Nanobody variants against the PTS glucose-specific EIIA component

The surface this nanobody covers combines a short helix, a largely hydrophobic patch of strands and the loops around them. It belongs to the EIIA type-1 domain of the PTS system glucose-specific EIIA component from Borreliella burgdorferi. All structures and binding outcomes here are computed, not measured.

Target: DEAFAEKIVGDGIAILPTSNELLAPCDGKIGKIFKTNHAFSLETKEGVEIFVHFGINTLNLNGKGFTRVAEEGINVKQGEVIIRLDLEYLKEHSESVITPVVIAN

Starting nanobody: QLQLVETGGGLVKPGGSLRLSCVVSGFTFSEIAMAWVRQAPGKELEWVSSIFGDGELTYYEDSVKGRFTISTDNAKNTLYLQMSSLKPEDTAVYYCARLDFSPDGRRRVHWGQGTQVTVSS

Numbering is sequential along each chain, not by an antibody scheme. Every mutation is made in the template, the best binder so far.

Q: I'm tempted to drop D104R. Would I miss a better predicted binder?

A: No, predicted binding is about the same. Either side chain at this CDR3 position only grazes target Ile98, which may be why reversing the charge matters little. The template stays.

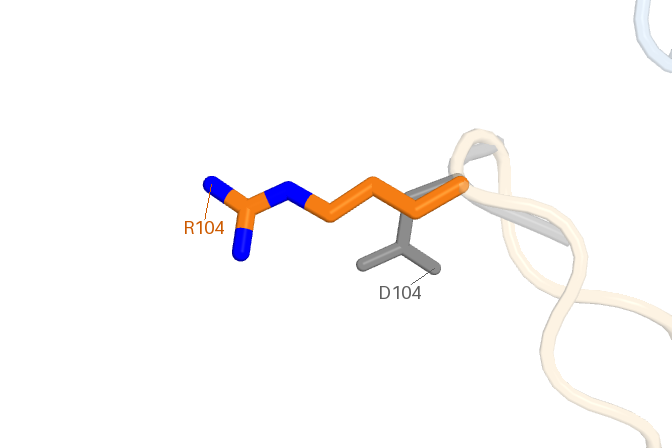
D104R, with no target residue near enough to draw; close-ups show old side chains gray, new ones orange and target residues blue. Throughout, dashed lines are the polar contacts of just the one model drawn; some don't hold up in repeat predictions, and the text doesn't count them.

Q: Can R107T out-bind the template in the model?

A: No, it is predicted to fall far short and is discarded. Arg107 in CDR3 hydrogen-bonds to the backbone of target Glu6, Val9 and Gly10. Threonine is probably too short to replace those bonds, and the variant has no reliable docked position.

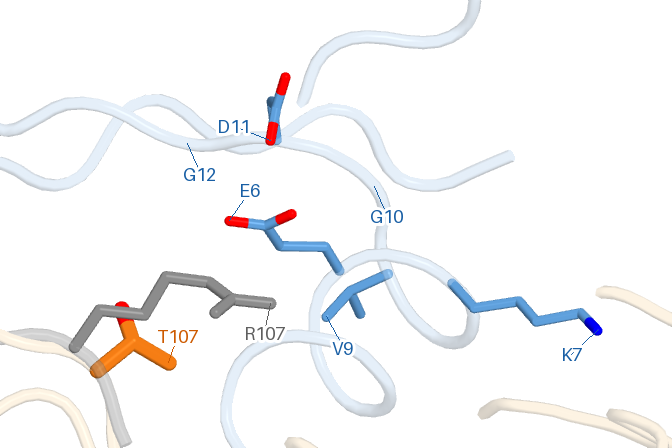
R107T beside target Glu6, Val9 and Gly10.

Q: Claim: S30I/E56W and the template are predicted to bind about equally. True or false?

A: True, so neither mutation is kept. In CDR2, Trp56 adds target Ile33 and Lys35 to the glutamate's contacts with Lys32 and Phe34. In CDR1, Ile30 loses the serine's contact with target Ile56. Gains and losses may cancel.

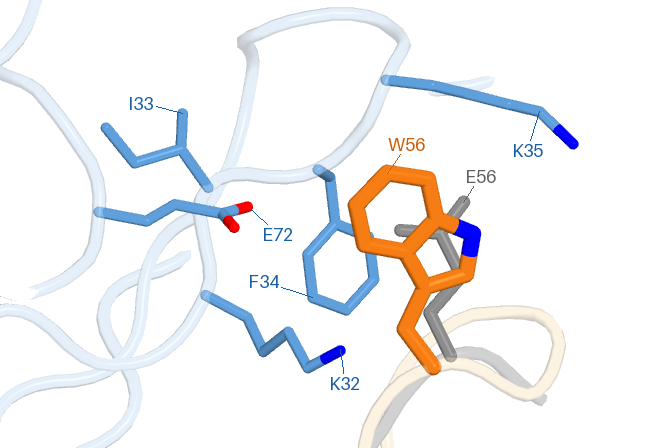
E56W beside target Lys32, Ile33, Phe34 and Lys35.

Q: Would dropping L99V from the panel cost me a better predicted binder?

A: No, it is modelled to bind about the same and is left out. Leu99 in CDR3 rests against target Gly10, while valine meets Val9 instead, so a smaller aliphatic side chain seems tolerated.

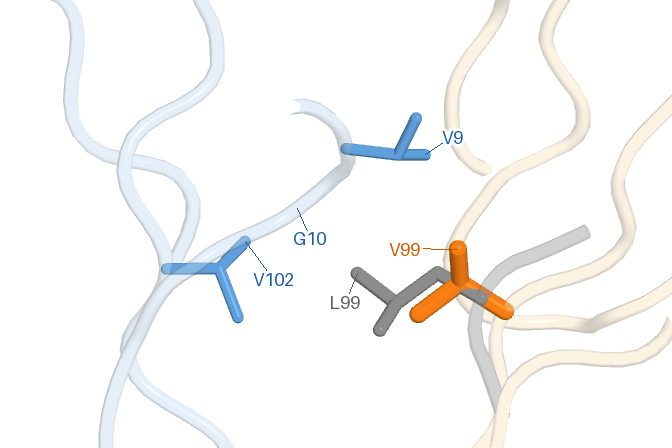
L99V beside target Val9, Gly10 and Val102.

Q: Can F29S beat the template's predicted binding?

A: Yes, slightly, and it becomes the template. Phe29 in CDR1 only brushes target Asn57, whereas serine sits against it and forms a hydrogen bond. A small hydroxyl plausibly suits this amide better than a ring does, although binder Ser30 loses its packing with target Ile56.

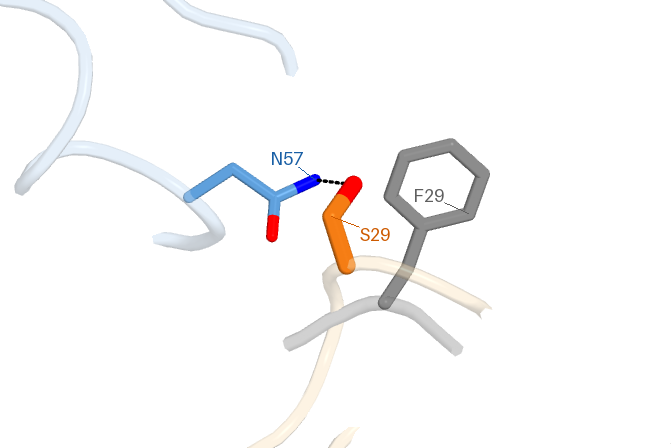
F29S beside target Asn57.

Q: Claim: L99F leaves predicted binding about unchanged. True or false?

A: False; it is predicted to bind far worse, so Leu99 stays. Where leucine meets target Gly10, the ring presses on Ala5, Ile8 and Val9. The nanobody shifts, and its Ile32 leaves target Phe51, His53 and Pro100. The added bulk may lever it off that patch.

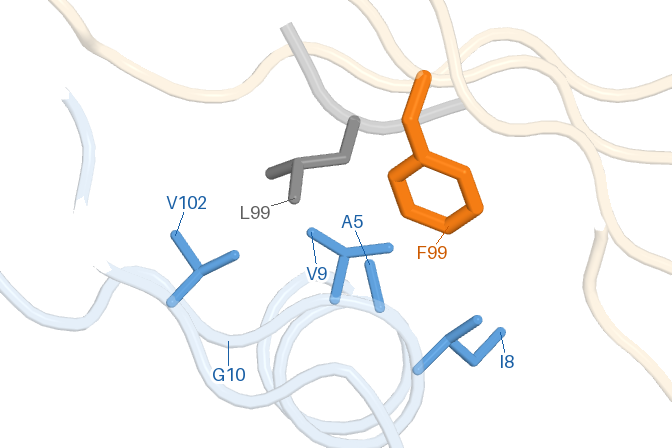
L99F beside target Ala5, Ile8, Val9 and Gly10.

Q: If I skip R107N, do I miss a better predicted binder?

A: No, skip it; predicted binding falls sharply, and the model cannot place the variant with confidence. Asparagine can donate hydrogen bonds, but probably lacks the reach that lets arginine bridge the backbone of target Glu6, Val9 and Gly10.

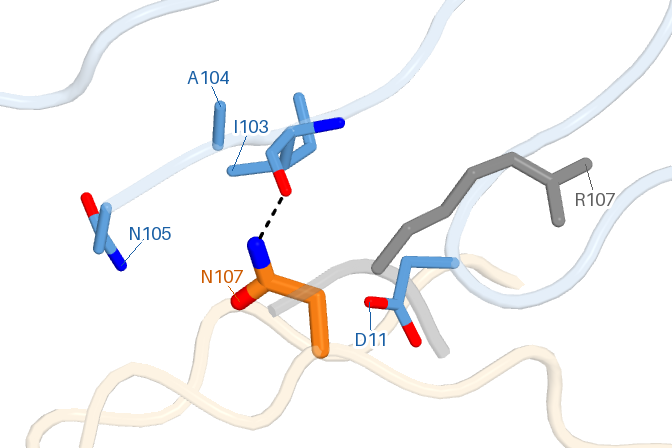
R107N, with the old binder laid onto the new pose, near target Asp11, Ile103, Ala104 and Asn105.

Q: Is E56F expected to out-bind the template?

A: No, it ties in the model and is set aside. The ring keeps the glutamate's contacts with target Lys32 and Phe34 and adds Ile33, while binder Tyr59 loses its hydrogen bond to target Glu49. Covering more surface need not help.

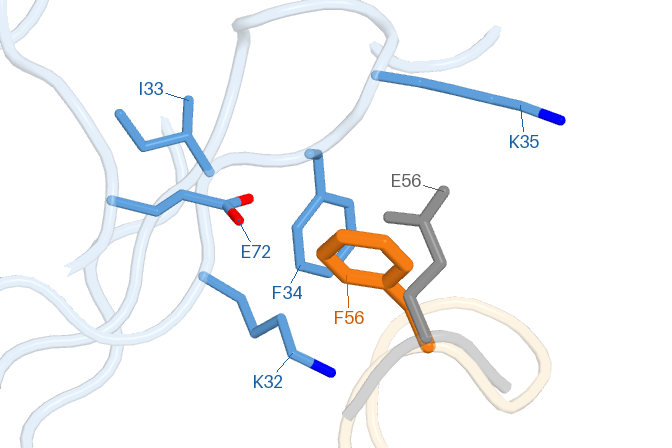
E56F beside target Lys32, Ile33 and Phe34.

Q: Claim: L99V, now alongside Ser29, about equals the template in predicted binding. True or false?

A: True, and the template stays. Valine again trades target Gly10 for Val9. Binder Val109 and Trp111 lose their own contacts with that valine, at no evident net cost.

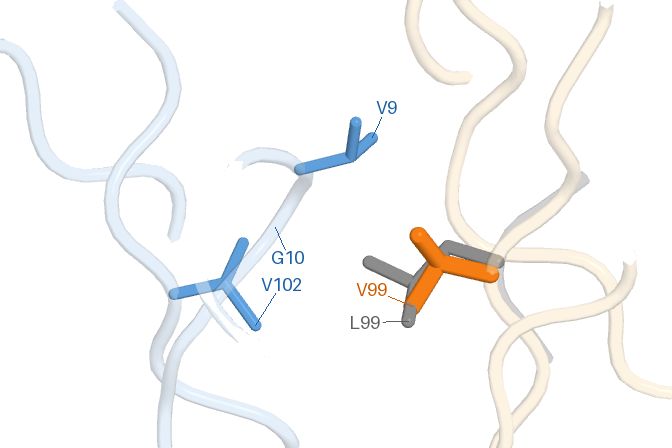
L99V with target Val9, Gly10 and Val102.

Q: I'm inclined to drop L57Y. Would a better predicted binder go with it?

A: No, drop it; modelled binding is far worse. Leu57 in CDR2 lies against target Phe34, Ser41 and Phe51. Tyrosine gains a hydrogen bond to the backbone of target Lys32 but leaves Phe34, and binder Tyr59 loses its bond to target Glu49. The larger ring seems to fit this site poorly.

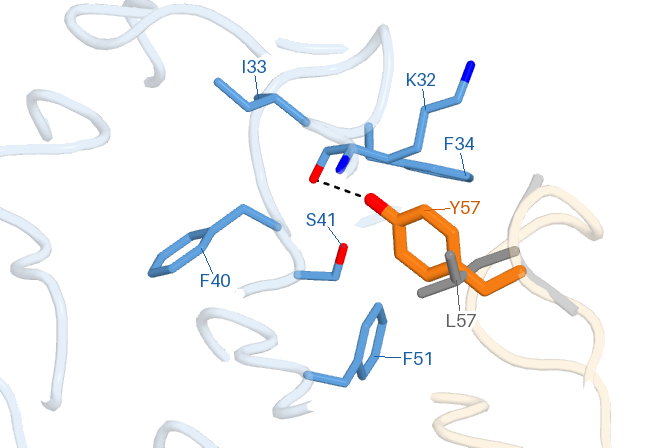
L57Y beside target Lys32, Phe34, Ser41 and Phe51.

Q: Can D54W/F101A out-bind the template in the model?

A: No, it is predicted to fall far short, with no trustworthy pose, and is discarded. Asp54 in CDR2 only skims target Leu59, but Phe101 in CDR3 covers target Ile13, Ala14, Pro100 and Val102. Uncovering that hydrophobic patch is a plausible cause, though the two mutations are not separated.

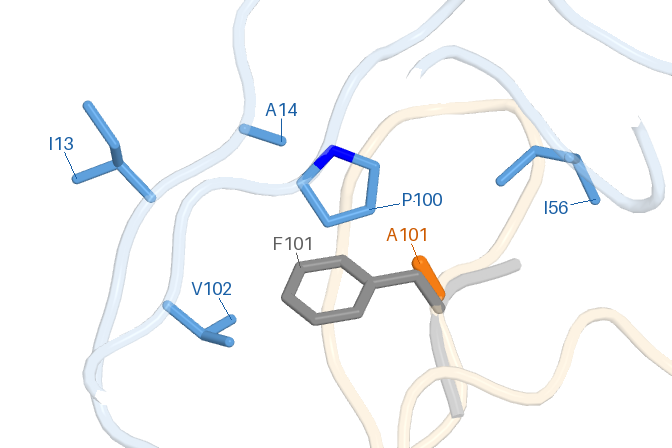
F101A beside target Ile13, Ala14, Pro100 and Val102.

Q: Claim: F52Y/E56Y/V109M and the template are modelled to bind about equally. True or false?

A: False; predicted binding is worse, and the template stays. In CDR2, Tyr52 still meets target Phe51, Val102 and Ala104, while Tyr56 gains a backbone hydrogen bond with target Lys32. In CDR3, Met109 still meets target Glu6 and Val9. However, binder Phe101 loses target Ile13 and binder Trp111 loses target Val9, so the larger side chains may together unsettle nearby packing.

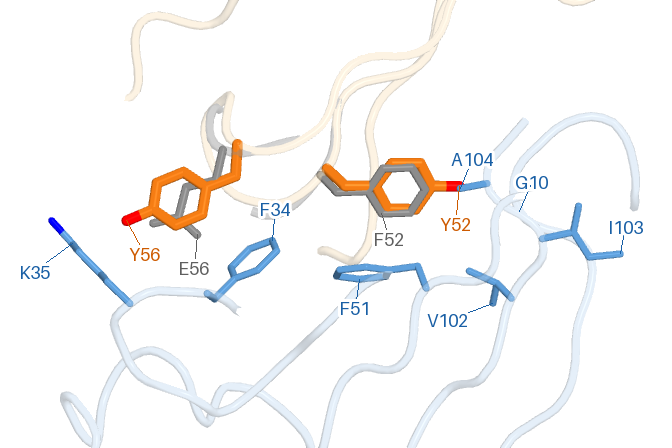
F52Y/E56Y beside target Phe34, Lys35, Phe51, Val102 and Ala104.

Q: I'm tempted to drop S30G/E31Y/S102T. Would I miss a better predicted binder?

A: Yes, keep it; it is predicted to bind better and becomes the template. In CDR1, Ser30 only grazes target Ile56, whereas Gly30 hydrogen-bonds through its backbone to target Asn57. Binder Tyr31 brushes that asparagine, where glutamate has no stable contact, and CDR3 position 102 still skims target Ile56. Glycine's flexibility may help the loop approach, but no single mutation can be credited.

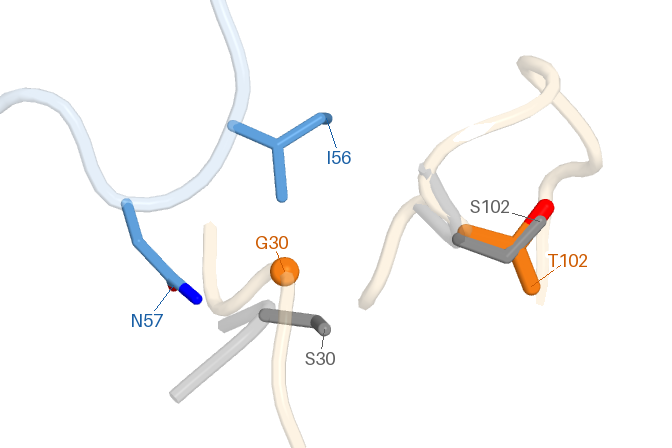
S30G/S102T beside target Ile56 and Asn57.

Q: Can A33G/D104R/R106T improve on the template's predicted binding?

A: No, it ties and is not kept. Positions 33 in CDR1 and 106 in CDR3 make no lasting target contact before or after, and binder position 104 still only grazes target Ile98.

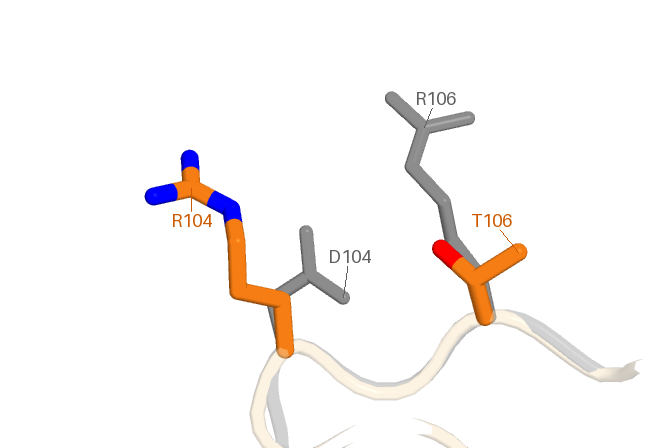
D104R/R106T, with no target residue near enough to draw.

Q: Claim: G53S/L57F/V109L about matches the template in computed binding. True or false?

A: False; it is predicted to bind worse and is left out. Binder Phe57, like tyrosine before it, meets target Lys32 but gives up Phe34. Ser53 in CDR2 adds faint contacts with target His53 and Leu59, and binder Leu109 keeps the valine's partners. A ring at position 57 is again suspect, though not isolated here.

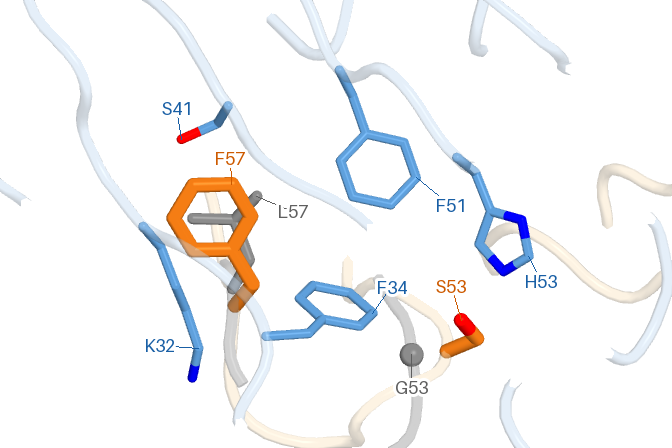
G53S/L57F beside target Lys32, Phe34, Phe51 and His53.

Q: Would leaving out I32V/F101W/G105V mean missing a better predicted binder?

A: No, leave it out; predicted binding declines steeply. Shortening Ile32 in CDR1 loses target His53. In CDR3, Trp101 adds target Gly12 to the phenylalanine's contacts and Val105 settles against target Ile98, but binder Pro103 loses its backbone hydrogen bond to target Ser96. The extra bulk may distort the loop.

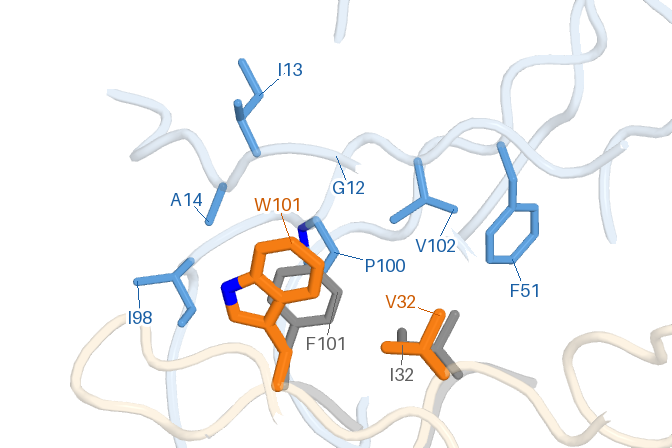
I32V/F101W beside target Gly12, Ile13, Phe51, Pro100 and Val102.

Q: Can D100E/D104R out-bind the template in the model?

A: Yes, by a slight predicted margin, and it becomes the template. Neither acid at CDR3 position 100 contacts the target steadily, and binder position 104 still grazes target Ile98. Binder Ser29 recovers a hydrogen bond to target Asn57, but the mutated residues' own contacts do not explain the gain.

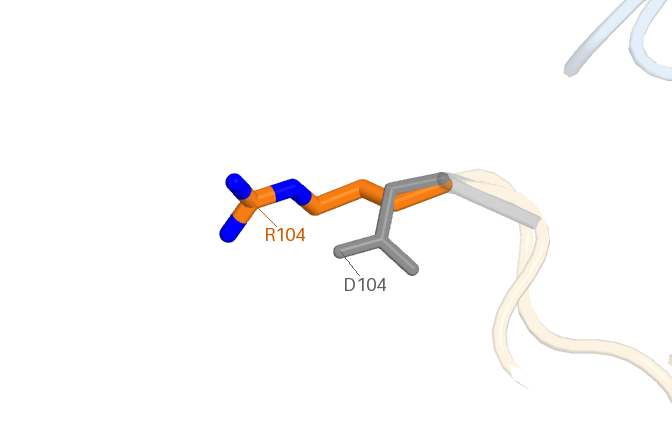
D104R, with no target residue close enough to show.

Q: Claim: L57E/L99H and the template are predicted to bind about equally. True or false?

A: False; modelled binding is worse, and the variant is discarded. Binder Glu57 hydrogen-bonds to target Ser41, but loses the leucine's contact with Phe51 and brings a negative charge near target Glu49. Binder His99 adds a hydrogen bond to the backbone of target Gly10. Repulsion and lost hydrophobic packing may outweigh the new bonds.

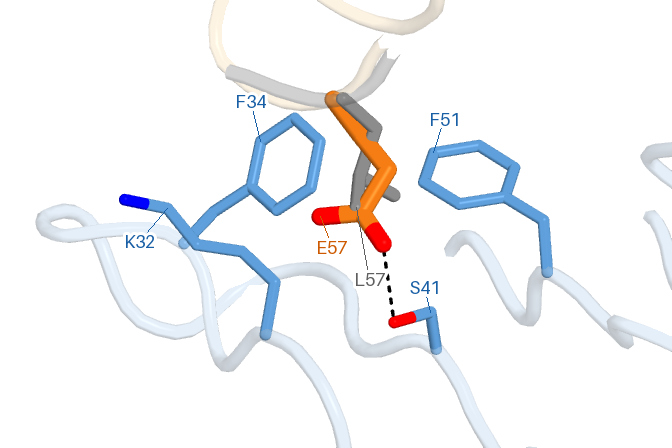
L57E beside target Lys32, Phe34, Ser41 and Phe51.

The best design carries F29S/S30G/E31Y/D100E/S102T/D104R. It is predicted to bind far better than the starting nanobody, with a confidently modelled interface.

Final nanobody: QLQLVETGGGLVKPGGSLRLSCVVSGFTSGYIAMAWVRQAPGKELEWVSSIFGDGELTYYEDSVKGRFTISTDNAKNTLYLQMSSLKPEDTAVYYCARLEFTPRGRRRVHWGQGTQVTVSS

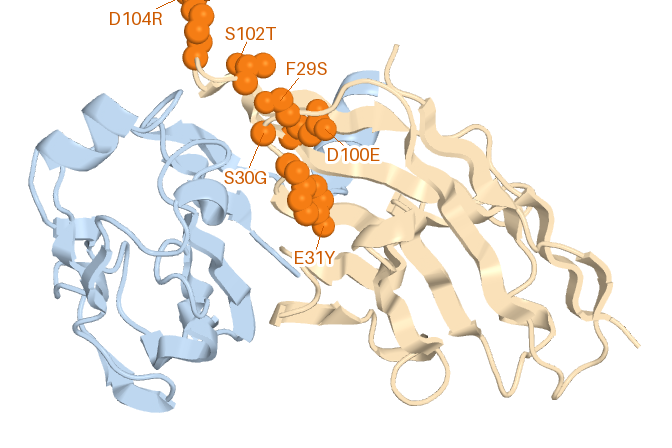
The final complex, with the target pale blue, the binder pale orange and side chains that differ from the start as orange spheres.

The predictions favor preserving the hydrophobic center. Binder Ile32, Phe52 and Phe101 cover the patch around target Phe51, Pro100 and Val102, while framework Val37, Leu45, Trp47 and Trp111 gather around target Ala5, Ile8 and Val9. Binder position 57 does best with leucine, and position 99 with leucine or valine. Among polar contacts, the predictions favor a long arginine at binder position 107 to reach the target backbone, binder Tyr59 bonded to target Glu49, and small CDR1 residues, Ser29 and Gly30, bonded to target Asn57.

In the binder, they argue against shortening Arg107 or putting rings at positions 57 and 99. Less certainly, since these mutations come in combinations, they also disfavor resizing Phe101 or placing an acid at position 57.